# Reading a Helical Binder Interface on an Rrf2 Family Regulator

## The surface being covered

The target is an Rrf2 family transcriptional regulator from Pseudomonas, and the sequence shown may be only one domain of it. The binder covers two neighboring patches. One is the end of a helix running into a loop, where an exposed methionine and an isoleucine offer grease amid polar and positively charged residues. The other is a helix with two acidic residues and a glutamine. A good partner therefore has to bring both hydrophobic side chains and positive charge.

The binder is a 63-residue minibinder made of helices. Every structure and every verdict below comes from a prediction model's view of the interface; nothing here has been measured in a laboratory.

Target sequence: MIDLRFSSSLQIMLSLAQAERMGITRVTSSDLATSLGTNPSFLRQMLVPLTQGGLISSTMGQHGGSRLNRPAEEISLRDILQAAISGKSIFKARCDYPTQCLVSWNFDSYFTRLAHDIDETVLQRLGQQTLAEALGEIDAIDQARPDPSKTCSDRAT

Starting binder sequence: MEGKEELLRLAEEAKNAKTRREFYRLMREAWKVAQKYGMEDEWFEHLDEIERAFRENFRRNNQ

Modelled complex:
Amino acid sequence: MIDLRFSSSLQIMLSLAQAERMGITRVTSSDLATSLGTNPSFLRQMLVPLTQGGLISSTMGQHGGSRLNRPAEEISLRDILQAAISGKSIFKARCDYPTQCLVSWNFDSYFTRLAHDIDETVLQRLGQQTLAEALGEIDAIDQARPDPSKTCSDRAT
Amino acid sequence: MEGKEELLRLAEEAKNAKTRREFYRLMREAWKVAQKYGMEDEWFEHLDEIERAFRENFRRNNQ
Repeated sequence: MIDLRFSSSLQIMLSLAQAERMGITRVTSSDLATSLGTNPSFLRQMLVPLTQGGLISSTMGQHGGSRLNRPAEEISLRDILQAAISGKSIFKARCDYPTQCLVSWNFDSYFTRLAHDIDETVLQRLGQQTLAEALGEIDAIDQARPDPSKTCSDRAT
Repeated sequence: MEGKEELLRLAEEAKNAKTRREFYRLMREAWKVAQKYGMEDEWFEHLDEIERAFRENFRRNNQ
């Protein structure tokens, strides 16, 4: 089963960074869900940890909506992962009761150290890139796309 | 209306912007105009069209 918390949180953060570039001060959860092609309930579940982690602010009411809490240049992808998983480890050991066998008895201690080492590596890599830089990569990907007319209406005639 | 006319001019200028920096500057200016005249909802409904037109024009000019 694939965990979508980080990728969904990153997509939300990128969408809010884009809105900020457009000058839009707050994006409603309905507009954001429409933009992402997801339902509002799932979107709200992903917004909670981002708010609690201090990356976005949300207000209620008719003038309500979400925005980044600080500039996209000051938000790292590490910040987004840490908020999305509420500071927990990326990997978890099974919740089984260990037997007295060598491996079973000692696996939790071994795996906890391994998971910590992996977490540090992932966090270091994600700390090297800001949300603003990620949005710049999205710009570059869009610029490099094939001519739309070659894939649809104009090329097909 | 003065606000609608200004937004239409900014939208056309933005669609034909020669750089992403210019595009976003114009879009931020347009949002301020929309706020001044209470036209945020109307402006928001056109953002996809304007952005898509800019991206198509920009891609053609830089391929």

In the starting model, helix 2 of the binder lies along the first patch. Its Phe23, Tyr24 and Met27 pack on the target's Met22, Arg28 reaches the backbone of the target's Arg21, and Trp31 covers the target's Gly23 and Ile24. At one end, the binder's Arg20 pairs with the target's Asp139. Helix 3 adds Phe44 and Leu47 near the target's Ile24, then Arg55, Phe58 and Arg59 near the target's Asp142 and Gln143.

Each variant is compared with the reference, the best design so far. A variant predicted to be better becomes the new reference; otherwise its substitutions are dropped.

## Helix 2 over Gln18, Arg21 and Met22

If glutamate in place of Tyr24 and tyrosine in place of Arg28 go ahead, the reference is predicted to be by far the better binder of the target. In the reference, Tyr24 hydrogen-bonds to the target's Gln18 and Arg21 and packs on both and on Met22, while the side chain of Arg28 hydrogen-bonds to the backbone of the target's Arg21. The variant has no pose the model trusts, so its new contacts cannot be read. Glutamate may pair with a positive target residue, but it has no ring to cover Met22, a likely part of the loss.

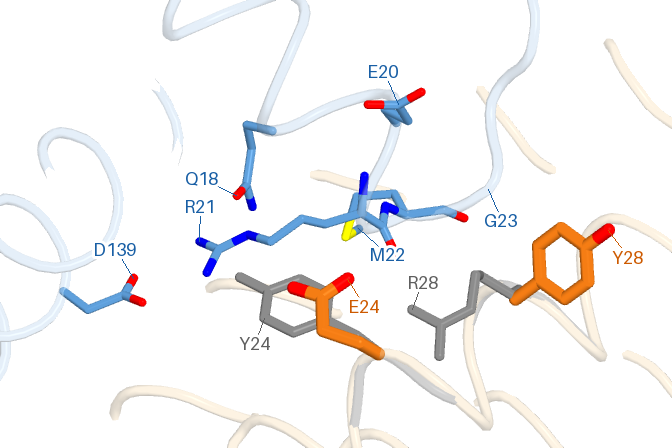
Glutamate in place of Tyr24 and tyrosine in place of Arg28, laid onto the earlier design's pose, near the target's Gln18, Arg21, Met22 and Gly23; old side chains are gray, new ones orange and target residues blue. Here and below, any dashes link polar atoms that lie close in one sampled model; a bond that most other predictions lack is treated as absent in the text.

Against the reference, leucine in place of Phe23 together with methionine in place of Phe58 is predicted to leave a far poorer binder. Phe23, on helix 2, packs on the target's Met22; Phe58, on helix 3, packs on the target's Gln143. Both replacements are hydrophobic, yet the model no longer settles on a reliable arrangement. Losing two aromatic rings at once is a plausible cause, though the pair does not show which matters more.

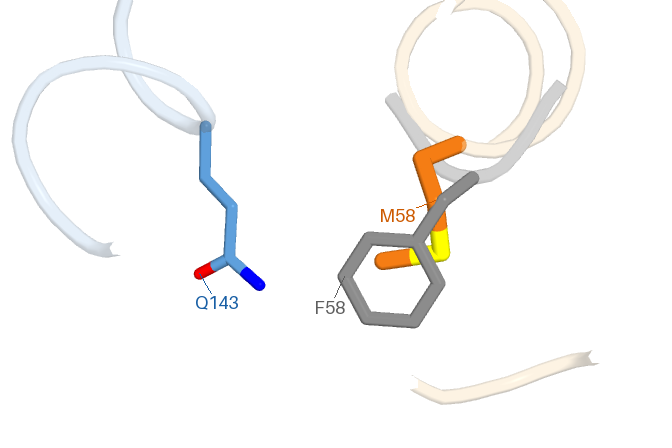
Methionine in place of Phe58, with the target's Gln143.

The change to glutamate in place of Tyr24 and leucine in place of Met27 seems, in the predictions, to hurt badly. Tyr24 again gives up its hydrogen bonds and packing, and Met27 gives up its packing on the target's Met22. The predicted pose is too uncertain to show what replaces them. Leucine is still hydrophobic, so the lost tyrosine ring is the more obvious suspect, but this variant does not separate the two.

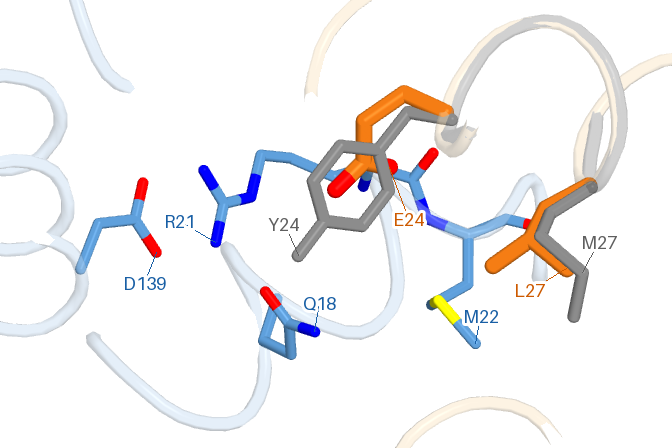
Glutamate in place of Tyr24 and leucine in place of Met27, laid onto the earlier design's pose, near the target's Gln18, Arg21 and Met22.

## Helix 3 from Ile24 to Asp142

The variant with methionine in place of Leu47 and aspartate in place of Arg59 is set against the reference, and its binding to the target is predicted to be far inferior. Leu47 packs on the target's Met22 and Ile24. Arg59 forms a salt bridge with the target's Asp142, hydrogen-bonds to that residue's backbone and packs on Pro148. No dependable pose emerges for the variant. Aspartate puts a negative charge where a positive one faced an acid, which probably costs a good deal; the share due to methionine is unknown.

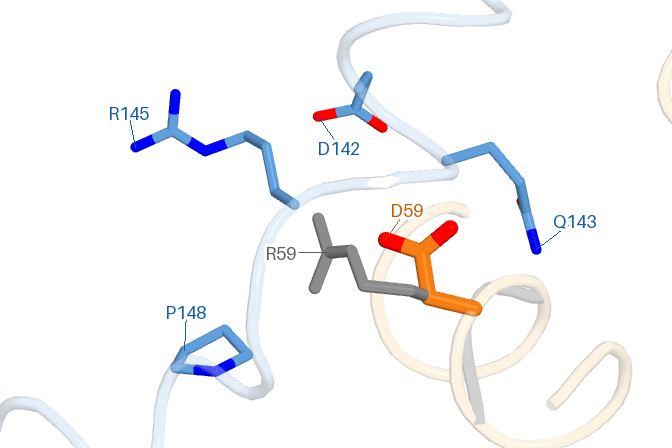
Aspartate in place of Arg59, laid onto the earlier design's pose, near the target's Asp142, Gln143, Arg145 and Pro148.

If leucine in place of Phe44 and lysine in place of Arg60 go ahead, the reference is predicted to be outperformed as a binder of the target. Phe44 packs on the target's Ile24 and Asp31; Leu44 keeps Ile24 and lets Asp31 go. Position 60 has no steady target contact before or after. Elsewhere, the binder's Arg28 and Glu51 now pack on the target's Met22. A smaller greasy side chain may suit Ile24 better, though the two substitutions arrive together. Both are carried forward, and this variant is the new reference.

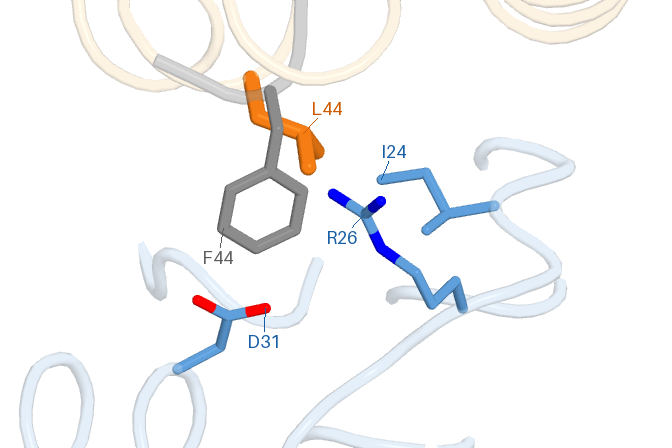
Leucine in place of Phe44, near the target's Ile24, Arg26 and Asp31.

## Arg28, Phe23 and the rim

Against the reference, threonine in place of Arg28 with aspartate in place of Glu56 is predicted to leave a far poorer binder. Arg28 hydrogen-bonds to the backbone of the target's Arg21 and packs on Met22 and Gly23. Glu56 makes only marginal contact with the target's Pro148, and aspartate keeps its charge. The variant's pose is not trustworthy. Threonine is much shorter than arginine and uncharged, so the loss at position 28 is the likelier reason, without being isolated.

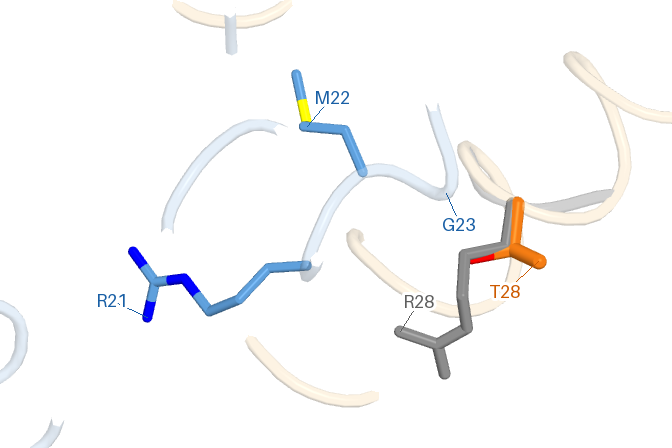
Threonine in place of Arg28, laid onto the earlier design's pose, near the target's Arg21, Met22 and Gly23.

The change to tyrosine in place of Phe23 and asparagine in place of Asp41 seems, in the predictions, to hurt, though less severely than the variants that lose their pose. Tyr23 only grazes the target's Met22, where Phe23 packs firmly. Asn41 keeps a hydrogen bond to the target's Arg26, but the salt bridge made by Asp41 is gone. Leu44 also loses Ile24, and Glu51 loses both Gln18 and Met22. The added hydroxyl on a greasy contact and the lost charge on Asp41 may each contribute.

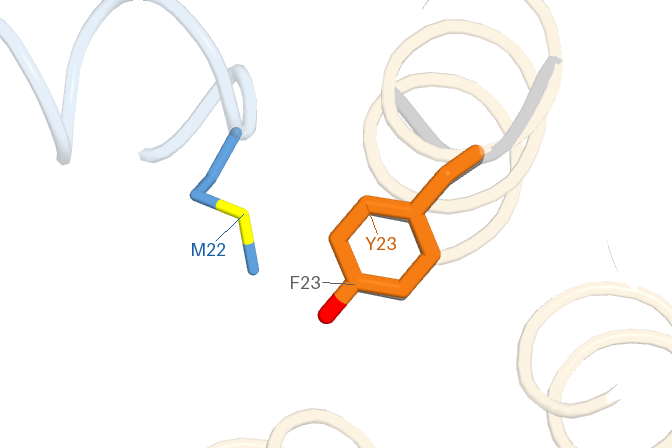
Tyrosine in place of Phe23, near the target's Met22.

## Leu47 and Tyr24 at the center

The variant with asparagine in place of Leu47 and glycine in place of Arg52 is set against the reference, and its binding to the target is predicted to be far inferior. Leu47 packs on the target's Met22 and Ile24; Arg52 has no steady target contact. The model finds no convincing pose. Asparagine is polar and poorly matched to two hydrophobic neighbors, while glycine can loosen a helix, so either substitution could be to blame.

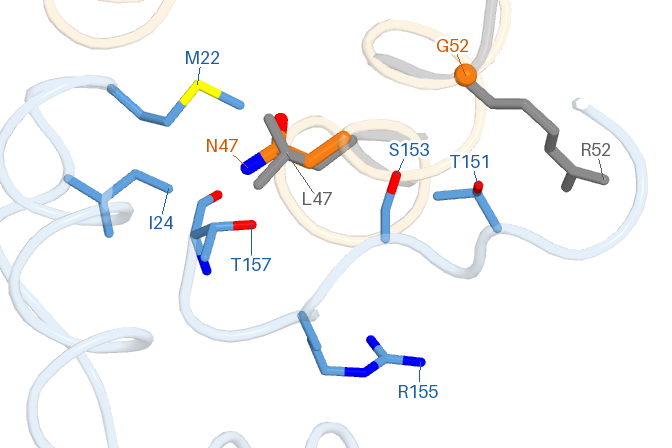
Asparagine in place of Leu47 and glycine in place of Arg52, laid onto the earlier design's pose, near the target's Met22 and Ile24.

If threonine in place of Tyr24 and tyrosine in place of Asp48 go ahead, the reference is predicted to be by far the better binder of the target. Asp48 has no steady target contact, whereas Tyr24 holds the target's Gln18, Arg21 and Met22. The new arrangement is unresolved. Threonine keeps a hydroxyl but has no ring, which fits a loss of packing, although a bulky new tyrosine at position 48 cannot be excluded as a cause.

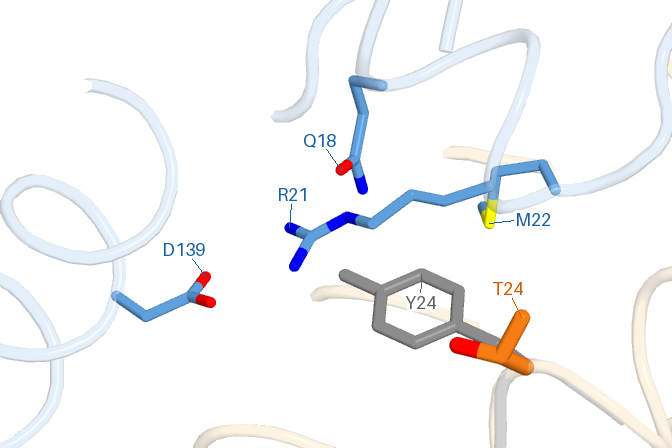
Threonine in place of Tyr24, laid onto the earlier design's pose, near the target's Gln18, Arg21 and Met22.

Against the reference, histidine in place of Tyr24 with glutamine in place of Arg55 is predicted to leave a far poorer binder. Arg55, on helix 3, packs on the target's Asp142 and forms a salt bridge with it; glutamine has no charge to do so. Histidine has a ring, but a smaller and more polar one than tyrosine's. With no reliable pose, the two losses cannot be weighed against each other.

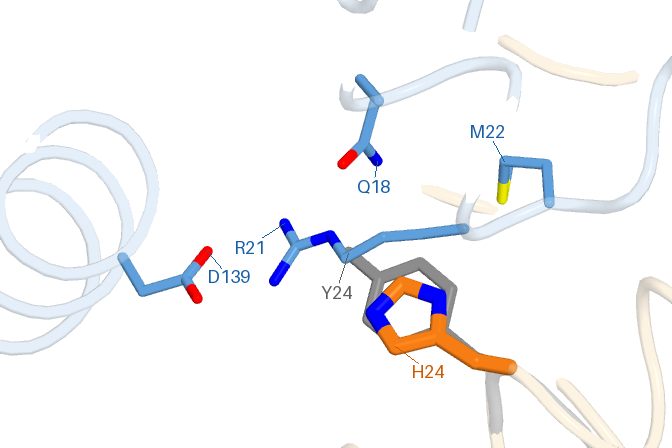
Histidine in place of Tyr24, laid onto the earlier design's pose, near the target's Gln18, Arg21 and Met22.

## Around Met22 and Gln18 again

The change to glutamine in place of Phe23 and aspartate in place of Glu56 seems, in the predictions, to hurt badly. Phe23 packs on the target's Met22, while Glu56 only brushes Pro148. The variant's contacts are unreadable for want of a firm pose. Glutamine sets a polar side chain against a greasy methionine, a plausible main cause given how little Glu56 touches.

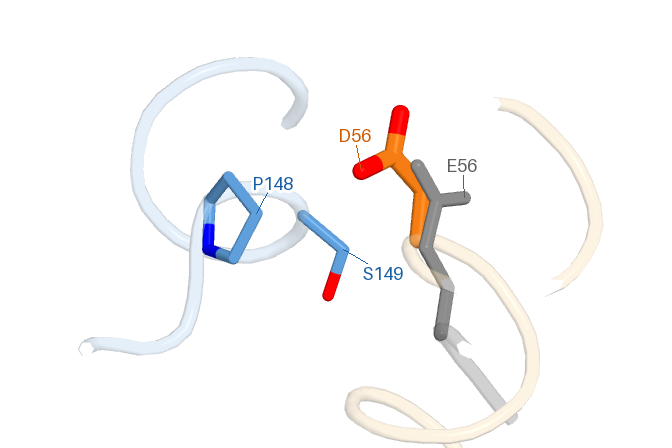
Aspartate in place of Glu56, near the target's Pro148 and Ser149.

The variant with tryptophan in place of Tyr24 and threonine in place of Asn62 is set against the reference, and its binding to the target is predicted to be far inferior. Tryptophan is aromatic, so a ring alone does not appear to be enough at position 24; it is larger than tyrosine and lacks the hydroxyl. Asn62 has only slight contact with the target's Gln143, so it looks the lesser loss. Again the model commits to no pose.

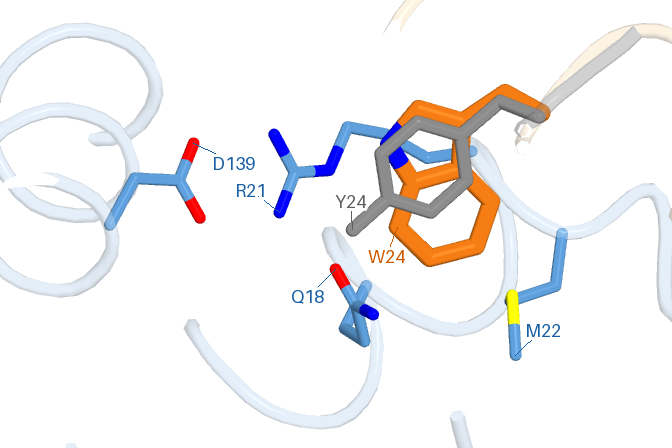
Tryptophan in place of Tyr24, laid onto the earlier design's pose, near the target's Gln18, Arg21 and Met22.

If alanine in place of Glu45 and aspartate in place of Glu51 go ahead, the reference is predicted to be outperformed as a binder of the target. Position 45 has no steady target contact either way. Asp51 still packs on the target's Met22 but loses the hydrogen bond that Glu51 makes to Gln18, and Leu47 no longer packs on Met22. The listed contacts shrink, so they do not explain the gain. Both substitutions are kept, and this variant becomes the reference.

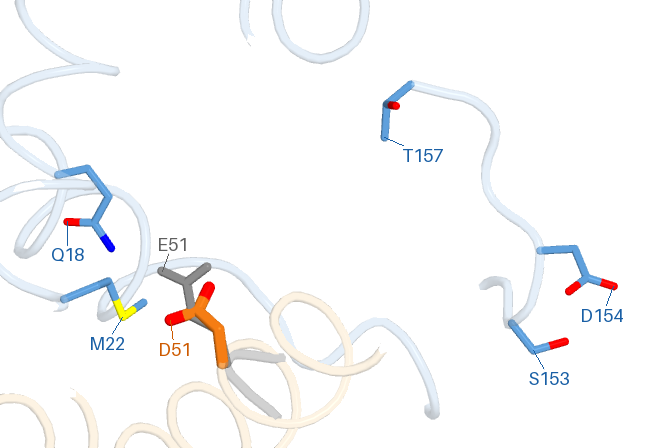
Aspartate in place of Glu51, near the target's Gln18 and Met22.

## The Asp139 and Gln143 end

Against the reference, lysine in place of Arg20 with histidine in place of Phe58 is predicted to leave a far poorer binder. Arg20 forms a salt bridge with the target's Asp139, hydrogen-bonds to its backbone and also reaches Gln143; Lys20 hardly contacts either residue. His58 likewise has only a loose hold on Gln143, where Phe58 packs. Tyr24 loses its packing on Gln18, and Gln63 its hydrogen bond to the backbone of Gln143. Lysine keeps the positive charge, so charge alone seems insufficient at position 20.

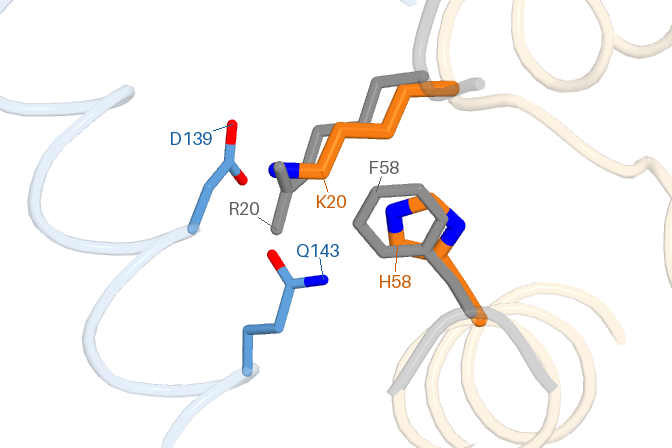
Lysine in place of Arg20 and histidine in place of Phe58, near the target's Asp139 and Gln143.

## The loop beside Arg21 and Thr25

The change to glutamine in place of Arg28 and asparagine in place of Gln35 seems, in the predictions, to hurt badly. Arg28 hydrogen-bonds to the backbone of the target's Arg21 and packs on Gly23; Gln35 hydrogen-bonds to Thr25. The variant yields no settled pose. Glutamine can hydrogen-bond but is shorter than arginine and uncharged, and asparagine is shorter than glutamine, so reach may be lost at both positions.

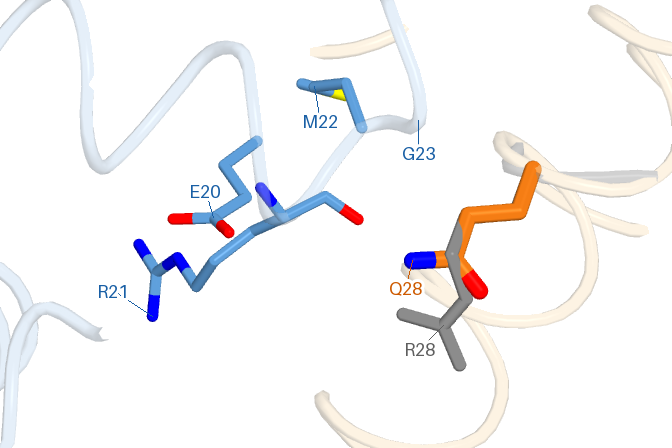
Glutamine in place of Arg28, laid onto the earlier design's pose, near the target's Arg21, Met22 and Gly23.

## The far end of helix 3

The variant with tyrosine in place of Phe58 and alanine in place of Arg59 is set against the reference, and its binding to the target is predicted to be far inferior. Tyr58 still packs on the target's Gln143. Ala59, however, has neither the charge nor the length to replace Arg59's salt bridge and hydrogen bond to Asp142, and it makes only faint contact with Gln143 and Pro148. Gln63 also loses its hydrogen bond. The contacts point toward position 59, without proving it.

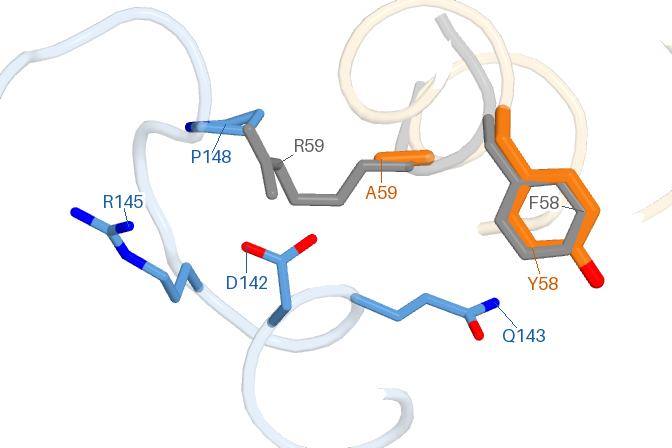
Alanine in place of Arg59 and tyrosine in place of Phe58, near the target's Asp142, Gln143 and Pro148.

If glutamate in place of Arg59 and tyrosine in place of Asn62 go ahead, the reference is predicted to be by far the better binder of the target. Glu59 loses every firm contact Arg59 has with Asp142 and Gln143, and is left with a weak touch on the target's Arg145. Tyr62 loses even the slight contact Asn62 has with Gln143. Reversing the charge opposite an acid is the likely main cost.

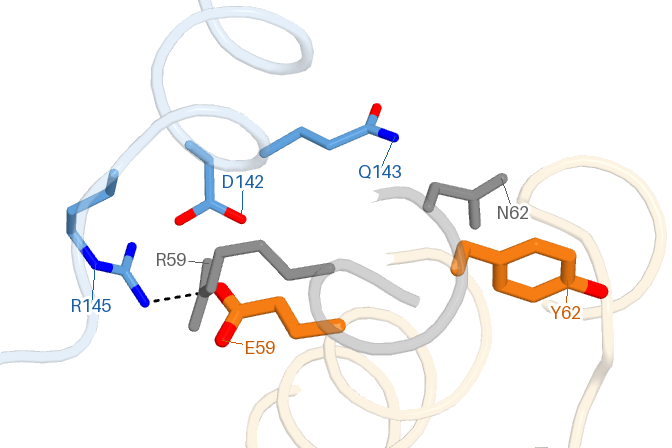
Glutamate in place of Arg59 and tyrosine in place of Asn62, near the target's Asp142, Gln143 and Arg145.

## Trp31 and Arg55

Against the reference, serine in place of Trp31 with tyrosine in place of Arg55 is predicted to leave a far poorer binder. Trp31 packs on the target's Gly23 and Ile24 and hydrogen-bonds to Thr25 and to the backbone of Gly23. Arg55 packs on and pairs with Asp142. No pose is credible for the variant. Serine is too small to cover what tryptophan covers, and tyrosine lacks arginine's charge, so both may matter.

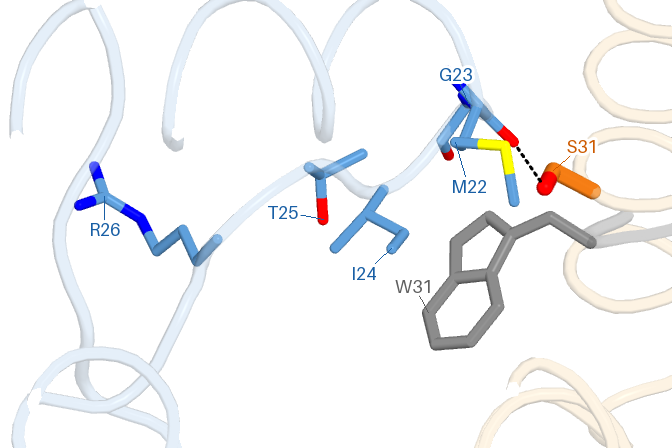
Serine in place of Trp31, near the target's Gly23, Ile24 and Thr25.

## The resulting design

The best design is the reference that emerges from the alanine 45 and aspartate 51 variant. It differs from the start by leucine at 44, alanine at 45, aspartate at 51 and lysine at 60. It is predicted to be a far better binder than the starting design, with a confidently modeled interface.

Final binder sequence: MEGKEELLRLAEEAKNAKTRREFYRLMREAWKVAQKYGMEDEWLAHLDEIDRAFRENFRKNNQ

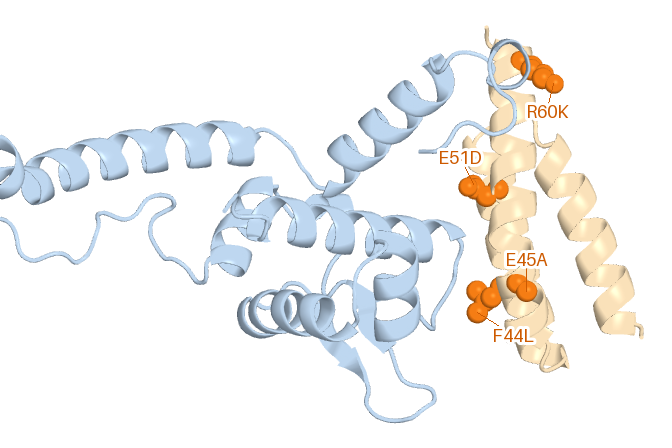
The whole final complex, with the target pale blue, the binder pale orange and the side chains that differ from the start shown as orange spheres.

## What this target wants from a binder

Around the target's Met22 and Ile24, the predictions favor hydrophobic side chains: phenylalanine at 23, methionine at 27, tryptophan at 31, and leucine at 44 and 47. Leucine, tyrosine and glutamine at 23 all fare worse, always with a partner substitution. Tyrosine at 24 has the broadest support: glutamate, threonine, histidine and tryptophan all fall far behind, and none combines a phenol-like ring with its hydroxyl.

Against the acidic patch, the predictions favor arginine. At 20 it pairs with Asp139, and at 55 and 59 with Asp142. Aspartate, glutamate and alanine at 59 all do far worse, so acidic or short side chains are best avoided there. Arginine is also favored at 28, where tyrosine, threonine and glutamine all fail to match it. Phenylalanine at 58 suits Gln143; tyrosine keeps that packing, but its own effect is not isolated.

Aspartate at 41 offers a salt bridge to Arg26. At 51, aspartate comes with a predicted gain that the contacts leave unexplained. Since every variant carries two substitutions, these are preferences to test one at a time, not settled rules.